# Mutating a minibinder against a Pseudoalteromonas antirestriction protein

Our target was an antirestriction protein from Pseudoalteromonas: MISSELALVLNEEVEDVTARYISKDHLDTLRHLVDKWMRRLASSWTQWEFYSFNGGFFIAPTTQEYFDISISGNFFSQRVCRQTTGVIVCLYALVELMYQTQSERLLDLYESIIEFSKRTTIADTVRYAID

Our starting minibinder was: SNMTVPELRKALAEAKAELPLTEVAQKKVQADYAAAGAELAKTGDPAAAQRHKDLFVRGRKLGVKINRLIMAQISIEIEIARKTGVPPNQ

Structure prediction before any mutation:
Amino acid sequence: MISSELALVLNEEVEDVTARYISKDHLDTLRHLVDKWMRRLASSWTQWEFYSFNGGFFIAPTTQEYFDISISGNFFSQRVCRQTTGVIVCLYALVELMYQTQSERLLDLYESIIEFSKRTTIADTVRYAID
Amino acid sequence: SNMTVPELRKALAEAKAELPLTEVAQKKVQADYAAAGAELAKTGDPAAAQRHKDLFVRGRKLGVKINRLIMAQISIEIEIARKTGVPPNQ
């Protein structure tokens, strides 16, 4: 794991954990958006698992340990682990959802994921990916 | 925020207008970067290598600007909604 702070969220716990940070409707839309962004950034389909941390959550792909992430707009091209992939894809999906909804709760979640990444070894990778 | 609603609306309109112009610039830099890279791979020309480097730096700067414009629009919309009591445009 990229941090000892992460806890895998069991399937039966997902609704309780996520409800702290996001509405059910926004979570449903987020699930669709992460699939879209996974295809755009990693050219992949995947299943997702949830990870919680202090102040938020993200989801990560399960089908491979590493993914090649390519973001042509900012010249990011790196092979990263599945949890780093999840952070990057979730941030892109959340920006799109925030842009559509202007939800303060979603902005709070987005910023929590950014702050989480800064206290891990993936801080520079995530920053370069989302710039 | 110490900005008035009219000031926020002006800033929002400016960010909305600037974003597509910056995205067009980014697409051009992407194309020029790819072309310089292909020329460099084919010829080894130091001029192509320098253009490739300069375009990389320029592309990164445009990416930062695009992200800042998007996040500014989100933050401004939230602040307008707070000050006016009207929900953000959905």

Every structure and effect here was predicted by a model, and none was tested experimentally.

## N67->H and E77->N

We began on the binder's second helix, where N67 grazed target Y110 and I130, and E77 rested against target Q102. The N67->H, E77->N candidate showed improved predicted binding and became the parent sequence. H67 also brushed target D131, while N77 stayed against Q102. The larger ring or the lost negative charge may have helped, but the two were not separated.

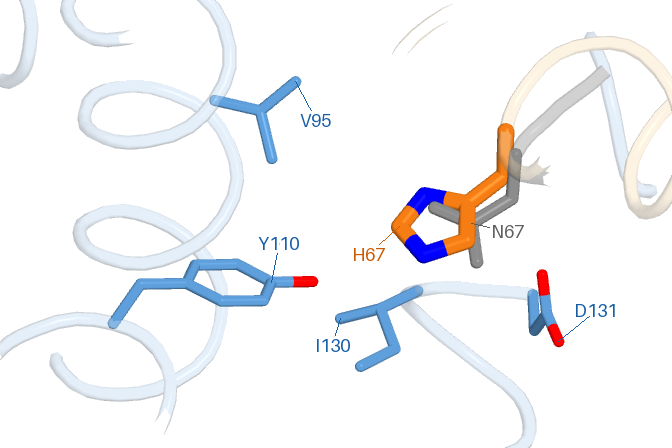
N67->H, with the old side chain gray, the new one orange, and target V95, Y110, I130 and D131 blue. Here and below, any dashes link polar atoms that lie close in one sampled model; the description keeps to bonds found in a majority of the models.

## Q26->R and I70->L

Binder Q26, on the first helix, hydrogen-bonded to the backbone of target G73; I70, on the second, lay against target Y99. Introduced into the parent sequence, Q26->R and I70->L produced a loss in predicted binding and were dropped. Both replacements kept those contacts, leaving the loss unexplained.

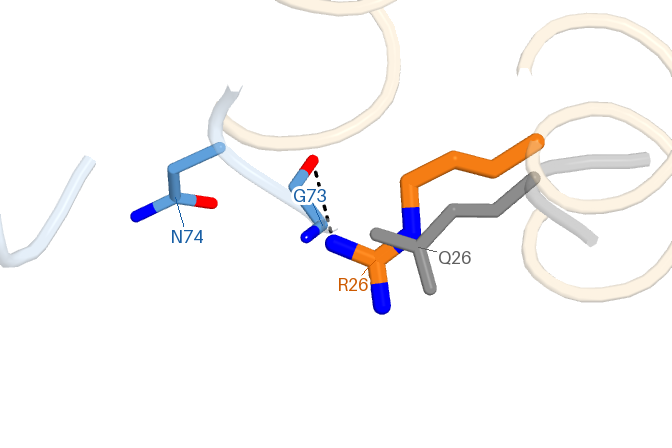
Q26->R beside target G73 and N74.

## Q26->M and Y33->K

These first-helix mutations replaced the binder's Q26, bonded to target G73, and Y33, which leaned on target F75. With Q26->M and Y33->K, modelled binding was about the same, and the parent sequence stayed. M26 lost the hydrogen bond, while K33 still met F75. New contacts, from binder Q30 to F75 and binder H67 to target Y110, may have compensated.

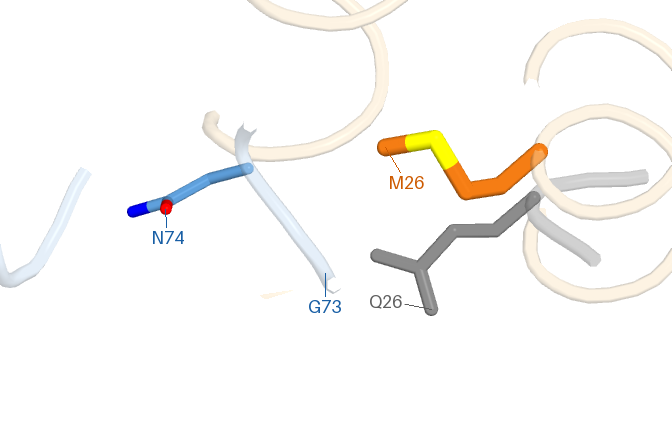
Q26->M beside target G73 and N74.

## R60->K and N77->R

On the second helix, binder R60 hydrogen-bonded to the backbones of target N74 and Y128, and binder N77 touched target Q102. The R60->K, N77->R candidate showed greatly reduced predicted binding and was set aside. K60 kept both bonds, its packing shifting from N74 to Y128, and R77 still reached Q102. Such modest changes did not explain the drop.

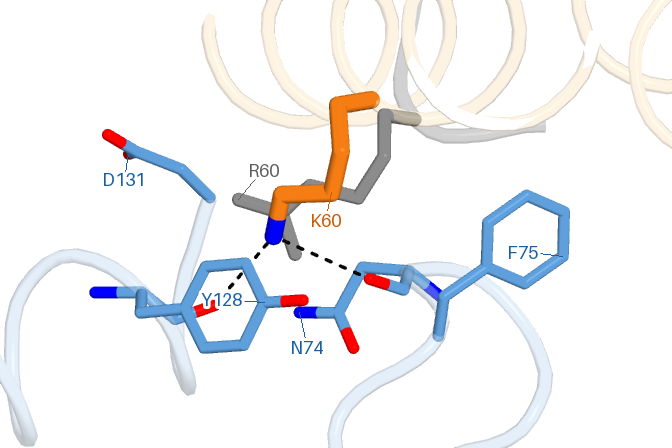
R60->K among target N74, F75, Y128 and D131.

## I70->V

This mutation trimmed one carbon from the binder's I70, which sat against target Y99. In the parent sequence, I70->V produced a gain in computed binding and was carried forward. V70 still met Y99, binder Q30 gained target F75, and binder H67 hydrogen-bonded to target Y110. Perhaps valine let the helix settle better, though both added contacts had appeared earlier without a net gain.

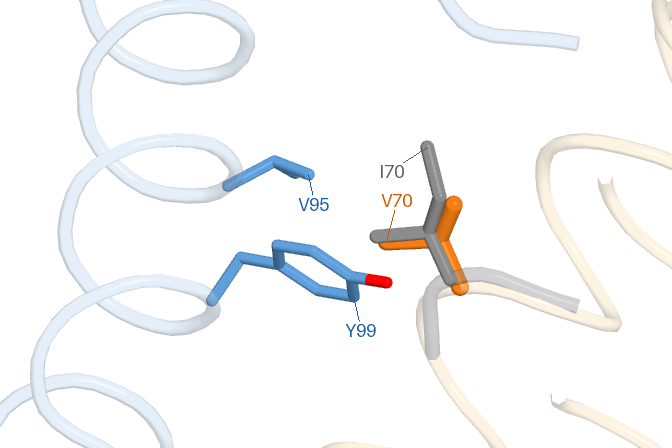
I70->V beside target V95 and Y99.

## Q26->Y and I74->A

Binder Q26 bonded to target G73, while I74, on the second helix, nestled against target M98 and Y99. With Q26->Y and I74->A, predicted binding suffered badly, and neither was kept. The model found no reliable placement for the binder. Lost hydrophobic packing was a plausible cause, but this pair alone could not assign blame.

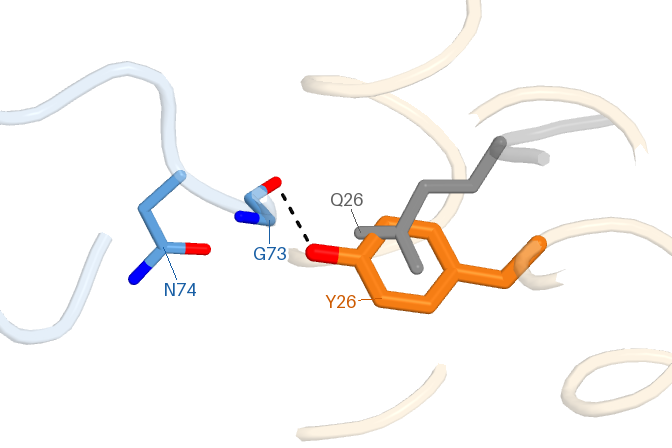
Q26->Y near target G73 and N74.

## Q73->E

The binder's Q73, also on the second helix, touched and hydrogen-bonded to target Y99. The Q73->E candidate showed essentially unchanged predicted binding, so the parent sequence stood. E73 preserved both interactions, probably because glutamate has nearly the same shape and can also accept a hydrogen bond from tyrosine.

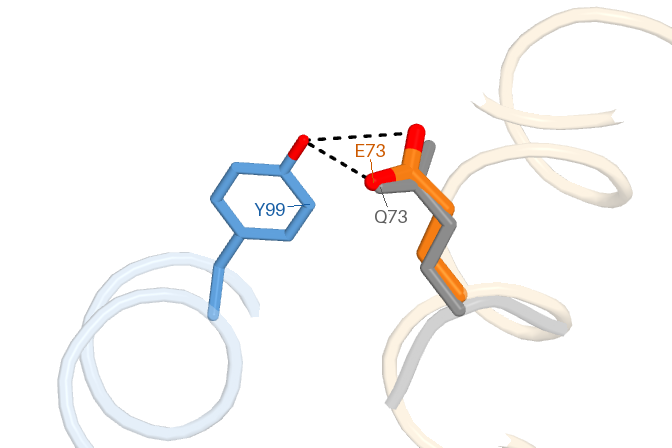
Q73->E beside target Y99.

## M71->G and S75->G

Nearby, binder M71 lay against target M98 and Y110, and binder S75 skimmed target L107. Brought into the parent sequence, M71->G and S75->G produced a large loss in modelled binding and were discarded. No dependable complex emerged. Two glycines would remove side-chain packing and could also loosen the helix.

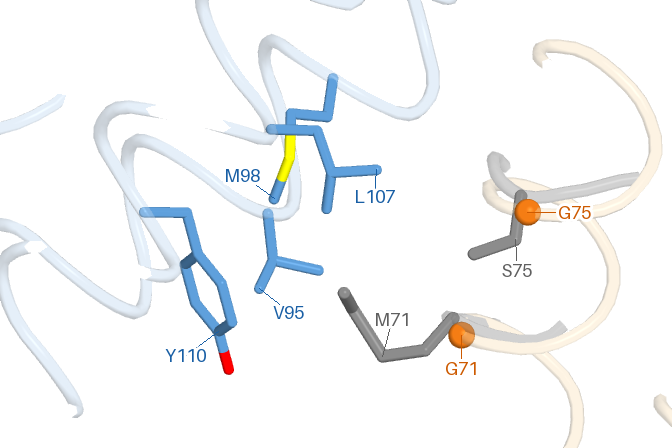
M71->G and S75->G overlaid on the earlier design's pose, with target V95, M98, L107 and Y110.

## Y33->D and P88->T

Binder Y33 contacted target F75, and P88, in the binder's closing loop, contacted target Q102. As for Y33->D with P88->T, predicted binding fell sharply, and the pair was rejected. The binder's position became uncertain. A short, charged aspartate may have suited the aromatic F75 poorly, or losing proline may have slackened the loop.

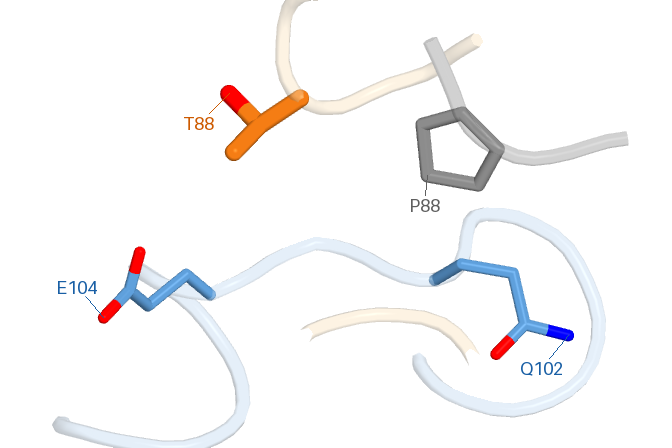
P88->T overlaid on the earlier design's pose, with target Q102 and E104.

## I74->A

Here the binder's I74, the partner of target M98 and Y99, changed alone. The I74->A candidate showed far weaker predicted binding and was not retained. It could not be placed with confidence, so this mutation sufficed for a collapse without Q26->Y. Alanine was presumably too small to cover that hydrophobic surface.

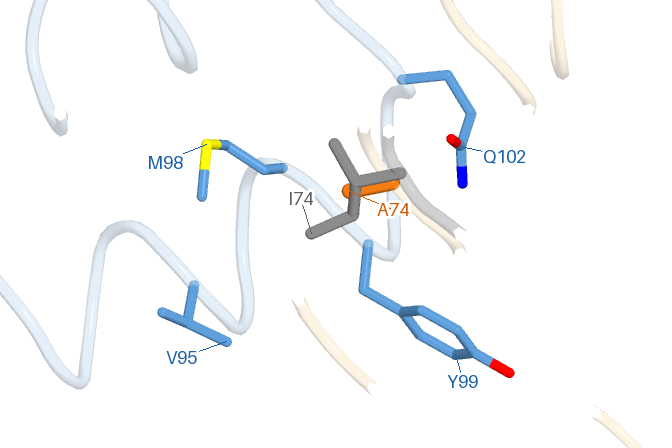
I74->A among target V95, M98, Y99 and Q102.

## V64->I and I78->K

On the binder's second helix, V64 touched target D131, and I78 fitted against target Q102, E104 and L107. Added to the parent sequence, V64->I and I78->K produced a steep loss in computed binding and were dropped. No trustworthy contacts could be read. Placing a charge against L107 may have been costly, although crowding at binder position 64 was also possible.

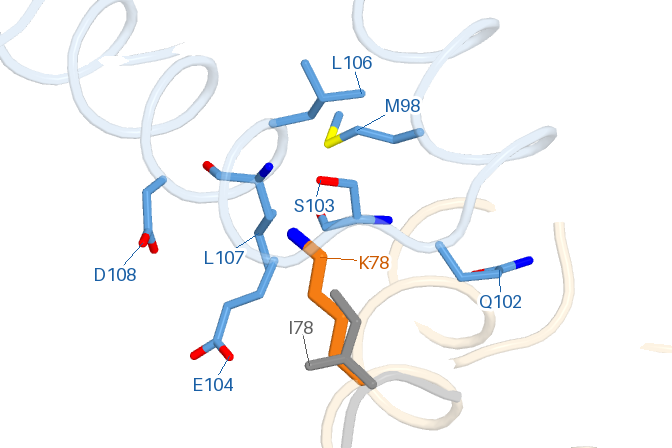
I78->K overlaid on the earlier design's pose, with target residues including Q102, E104 and L107.

## L55->A and F56->I

Early in the second helix, binder L55 grazed target F75, and binder F56 pressed against it. With L55->A and F56->I, predicted binding was largely unaffected, and the parent sequence remained. A55 and I56 kept those contacts, though some packing elsewhere, on target G73, F75 and Y128, disappeared. An aliphatic side chain could apparently stand in for the ring here.

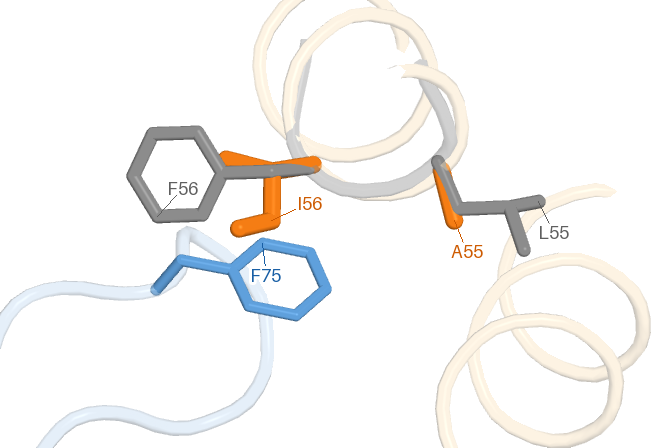
F56->I and L55->A beside target F75.

## I78->F and R82->M

Binder I78 met target Q102, E104 and L107; one turn along, binder R82 formed a salt bridge with E104. The I78->F, R82->M candidate showed severely reduced modelled binding and was set aside. The model settled on no convincing arrangement. The ring may have been too bulky, the salt bridge may have been needed, or both.

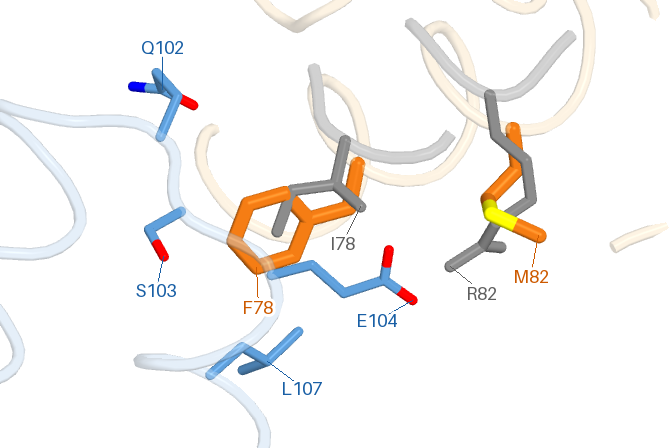
I78->F and R82->M near target Q102, S103, E104 and L107.

## I74->E and N77->G

The binder's I74 covered target M98 and Y99, and its N77 adjoined target Q102. Introduced into the parent sequence, I74->E and N77->G produced a large loss in predicted binding and went no further. The bound geometry was unreliable. As with alanine, position 74 probably lacked hydrophobic bulk, and glycine may also have weakened the helix.

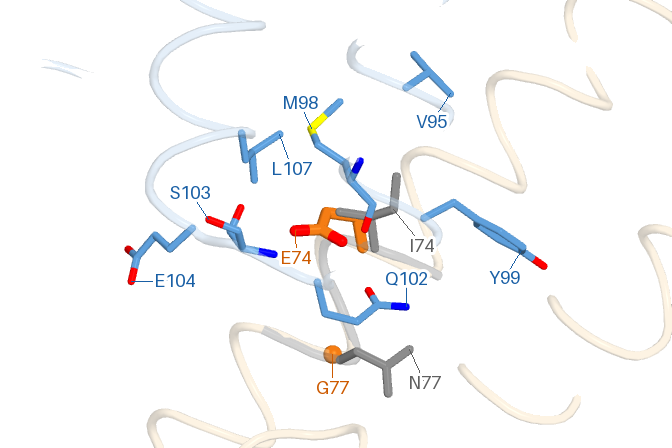
I74->E and N77->G overlaid on the earlier design's pose, with target residues including M98, Y99 and Q102.

## F56->I and H67->F

Binder F56 leaned on target F75, and binder H67 hydrogen-bonded to target Y110. With F56->I and H67->F, computed binding suffered heavily, and neither was adopted. I56 still met F75, but F67 only brushed target V95, Y110 and I130, and binder Q30 lost its bond to target S72. Since F56->I had been tolerated alongside L55->A, suspicion fell on F67, whose ring could not replace histidine's hydrogen bond.

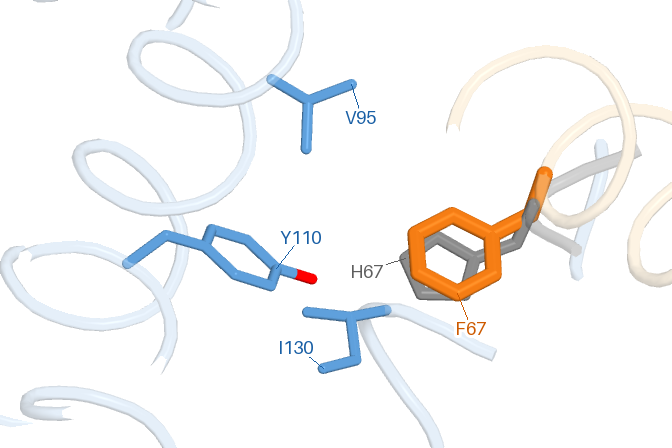
H67->F among target V95, Y110 and I130.

## R60->S and G63->Y

Binder R60 bridged the backbones of target N74 and Y128, while G63, a turn away, lightly touched target D131. The R60->S, G63->Y candidate showed much poorer predicted binding and was discarded. No clear binding mode remained. Serine was probably too short to bridge, and tyrosine may not have fitted where glycine had been.

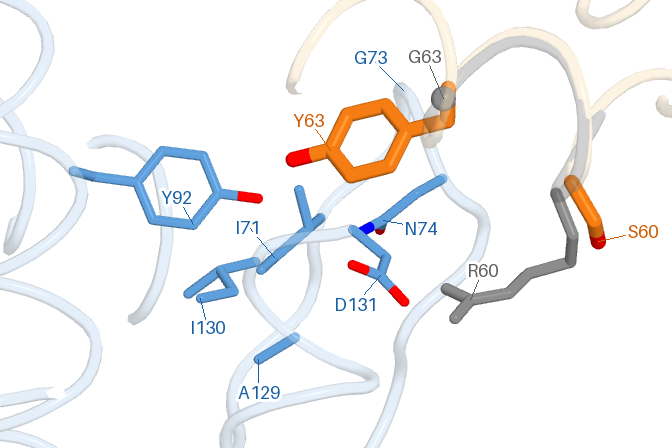
R60->S and G63->Y overlaid on the earlier design's pose, with target residues including N74, I130 and D131.

## G59->A and V70->I

On the binder's second helix, G59 skimmed target G73 and F75, and V70 touched target Y99. In the parent sequence, G59->A and V70->I produced a loss in modelled binding and were dropped. Yet A59 now rested on F75, I70 kept Y99, and new hydrogen bonds reached the backbones of target G73 and Q100. The contacts did not explain the loss; undoing the earlier gain from valine plausibly did.

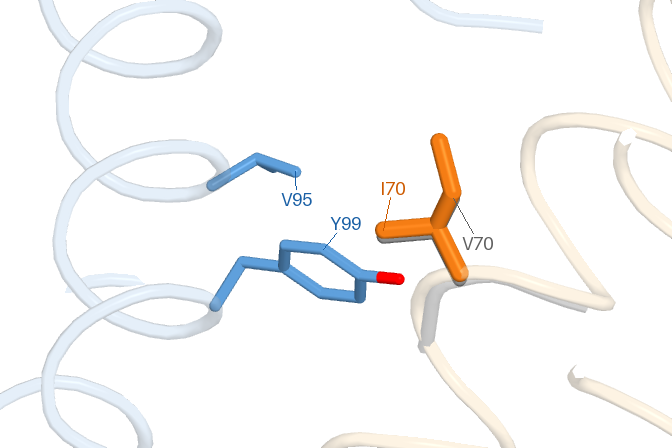
V70->I beside target V95 and Y99.

## I78->N

Now the binder's I78, set against target Q102, E104 and L107, changed alone. With I78->N, predicted binding suffered greatly, and isoleucine stayed. The complex could not be modelled reliably. Asparagine is only somewhat smaller but polar, suggesting that this position needed a nonpolar surface against L107.

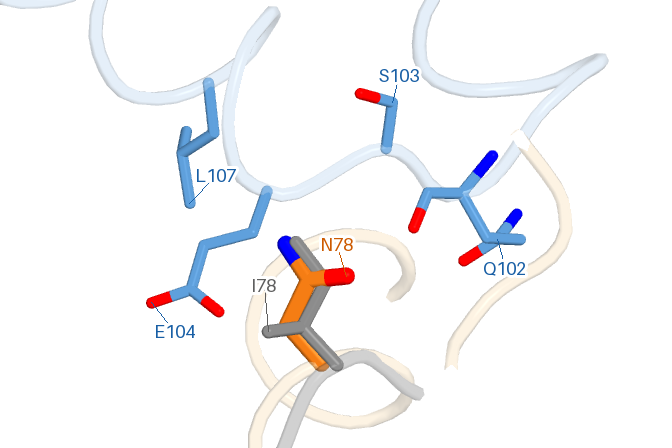
I78->N near target Q102, S103, E104 and L107.

## V64->A and Q73->E

Binder V64 lay against target D131, and binder Q73 hydrogen-bonded to target Y99. The V64->A, Q73->E candidate showed improved predicted binding and became the parent sequence. Both positions kept their contacts. Because Q73->E alone had been neutral, the gain pointed to V64->A, by itself or together with E73. Alanine favors helices and may have fitted more easily beside D131.

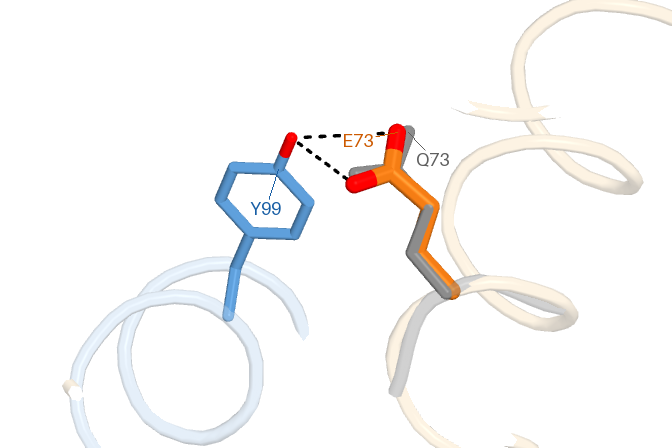
Q73->E next to target Y99.

## The resulting design and what the target wanted

That candidate was the best overall, carrying V64->A, N67->H, I70->V, Q73->E and E77->N. Its predicted binding was far better than the starting design's, and its interface was modelled with confidence.

Its sequence was: SNMTVPELRKALAEAKAELPLTEVAQKKVQADYAAAGAELAKTGDPAAAQRHKDLFVRGRKLGAKIHRLVMAEISINIEIARKTGVPPNQ

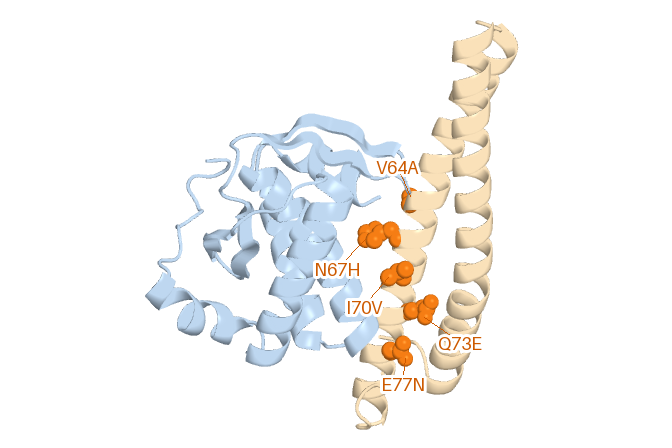
The whole final complex, with the target pale blue, the binder pale orange, and side chains that differ from the start as orange spheres.

So what did the predictions favor? Most clearly, they favored medium-sized hydrophobic side chains on the binder's second helix: I74 against target M98 and Y99, and I78 against target L107. Paired mutations suggested, less firmly, keeping binder M71 for packing, R60 for reaching the target's backbone, H67 for bonding to target Y110 and the I130 backbone, and R82 opposite target E104.

Smaller side chains were favored at binder positions 64 and 70, namely alanine and valine, while position 73 accepted glutamine or glutamate. Around target F75, binder positions 33 and 56 appeared to need some hydrocarbon surface, though not necessarily a ring.

The predictions argued against shrinking binder I74 or making I78 polar. More tentatively, they disfavored new glycines in the second helix, aspartate at position 33, and bulky rings at positions 63 and 78.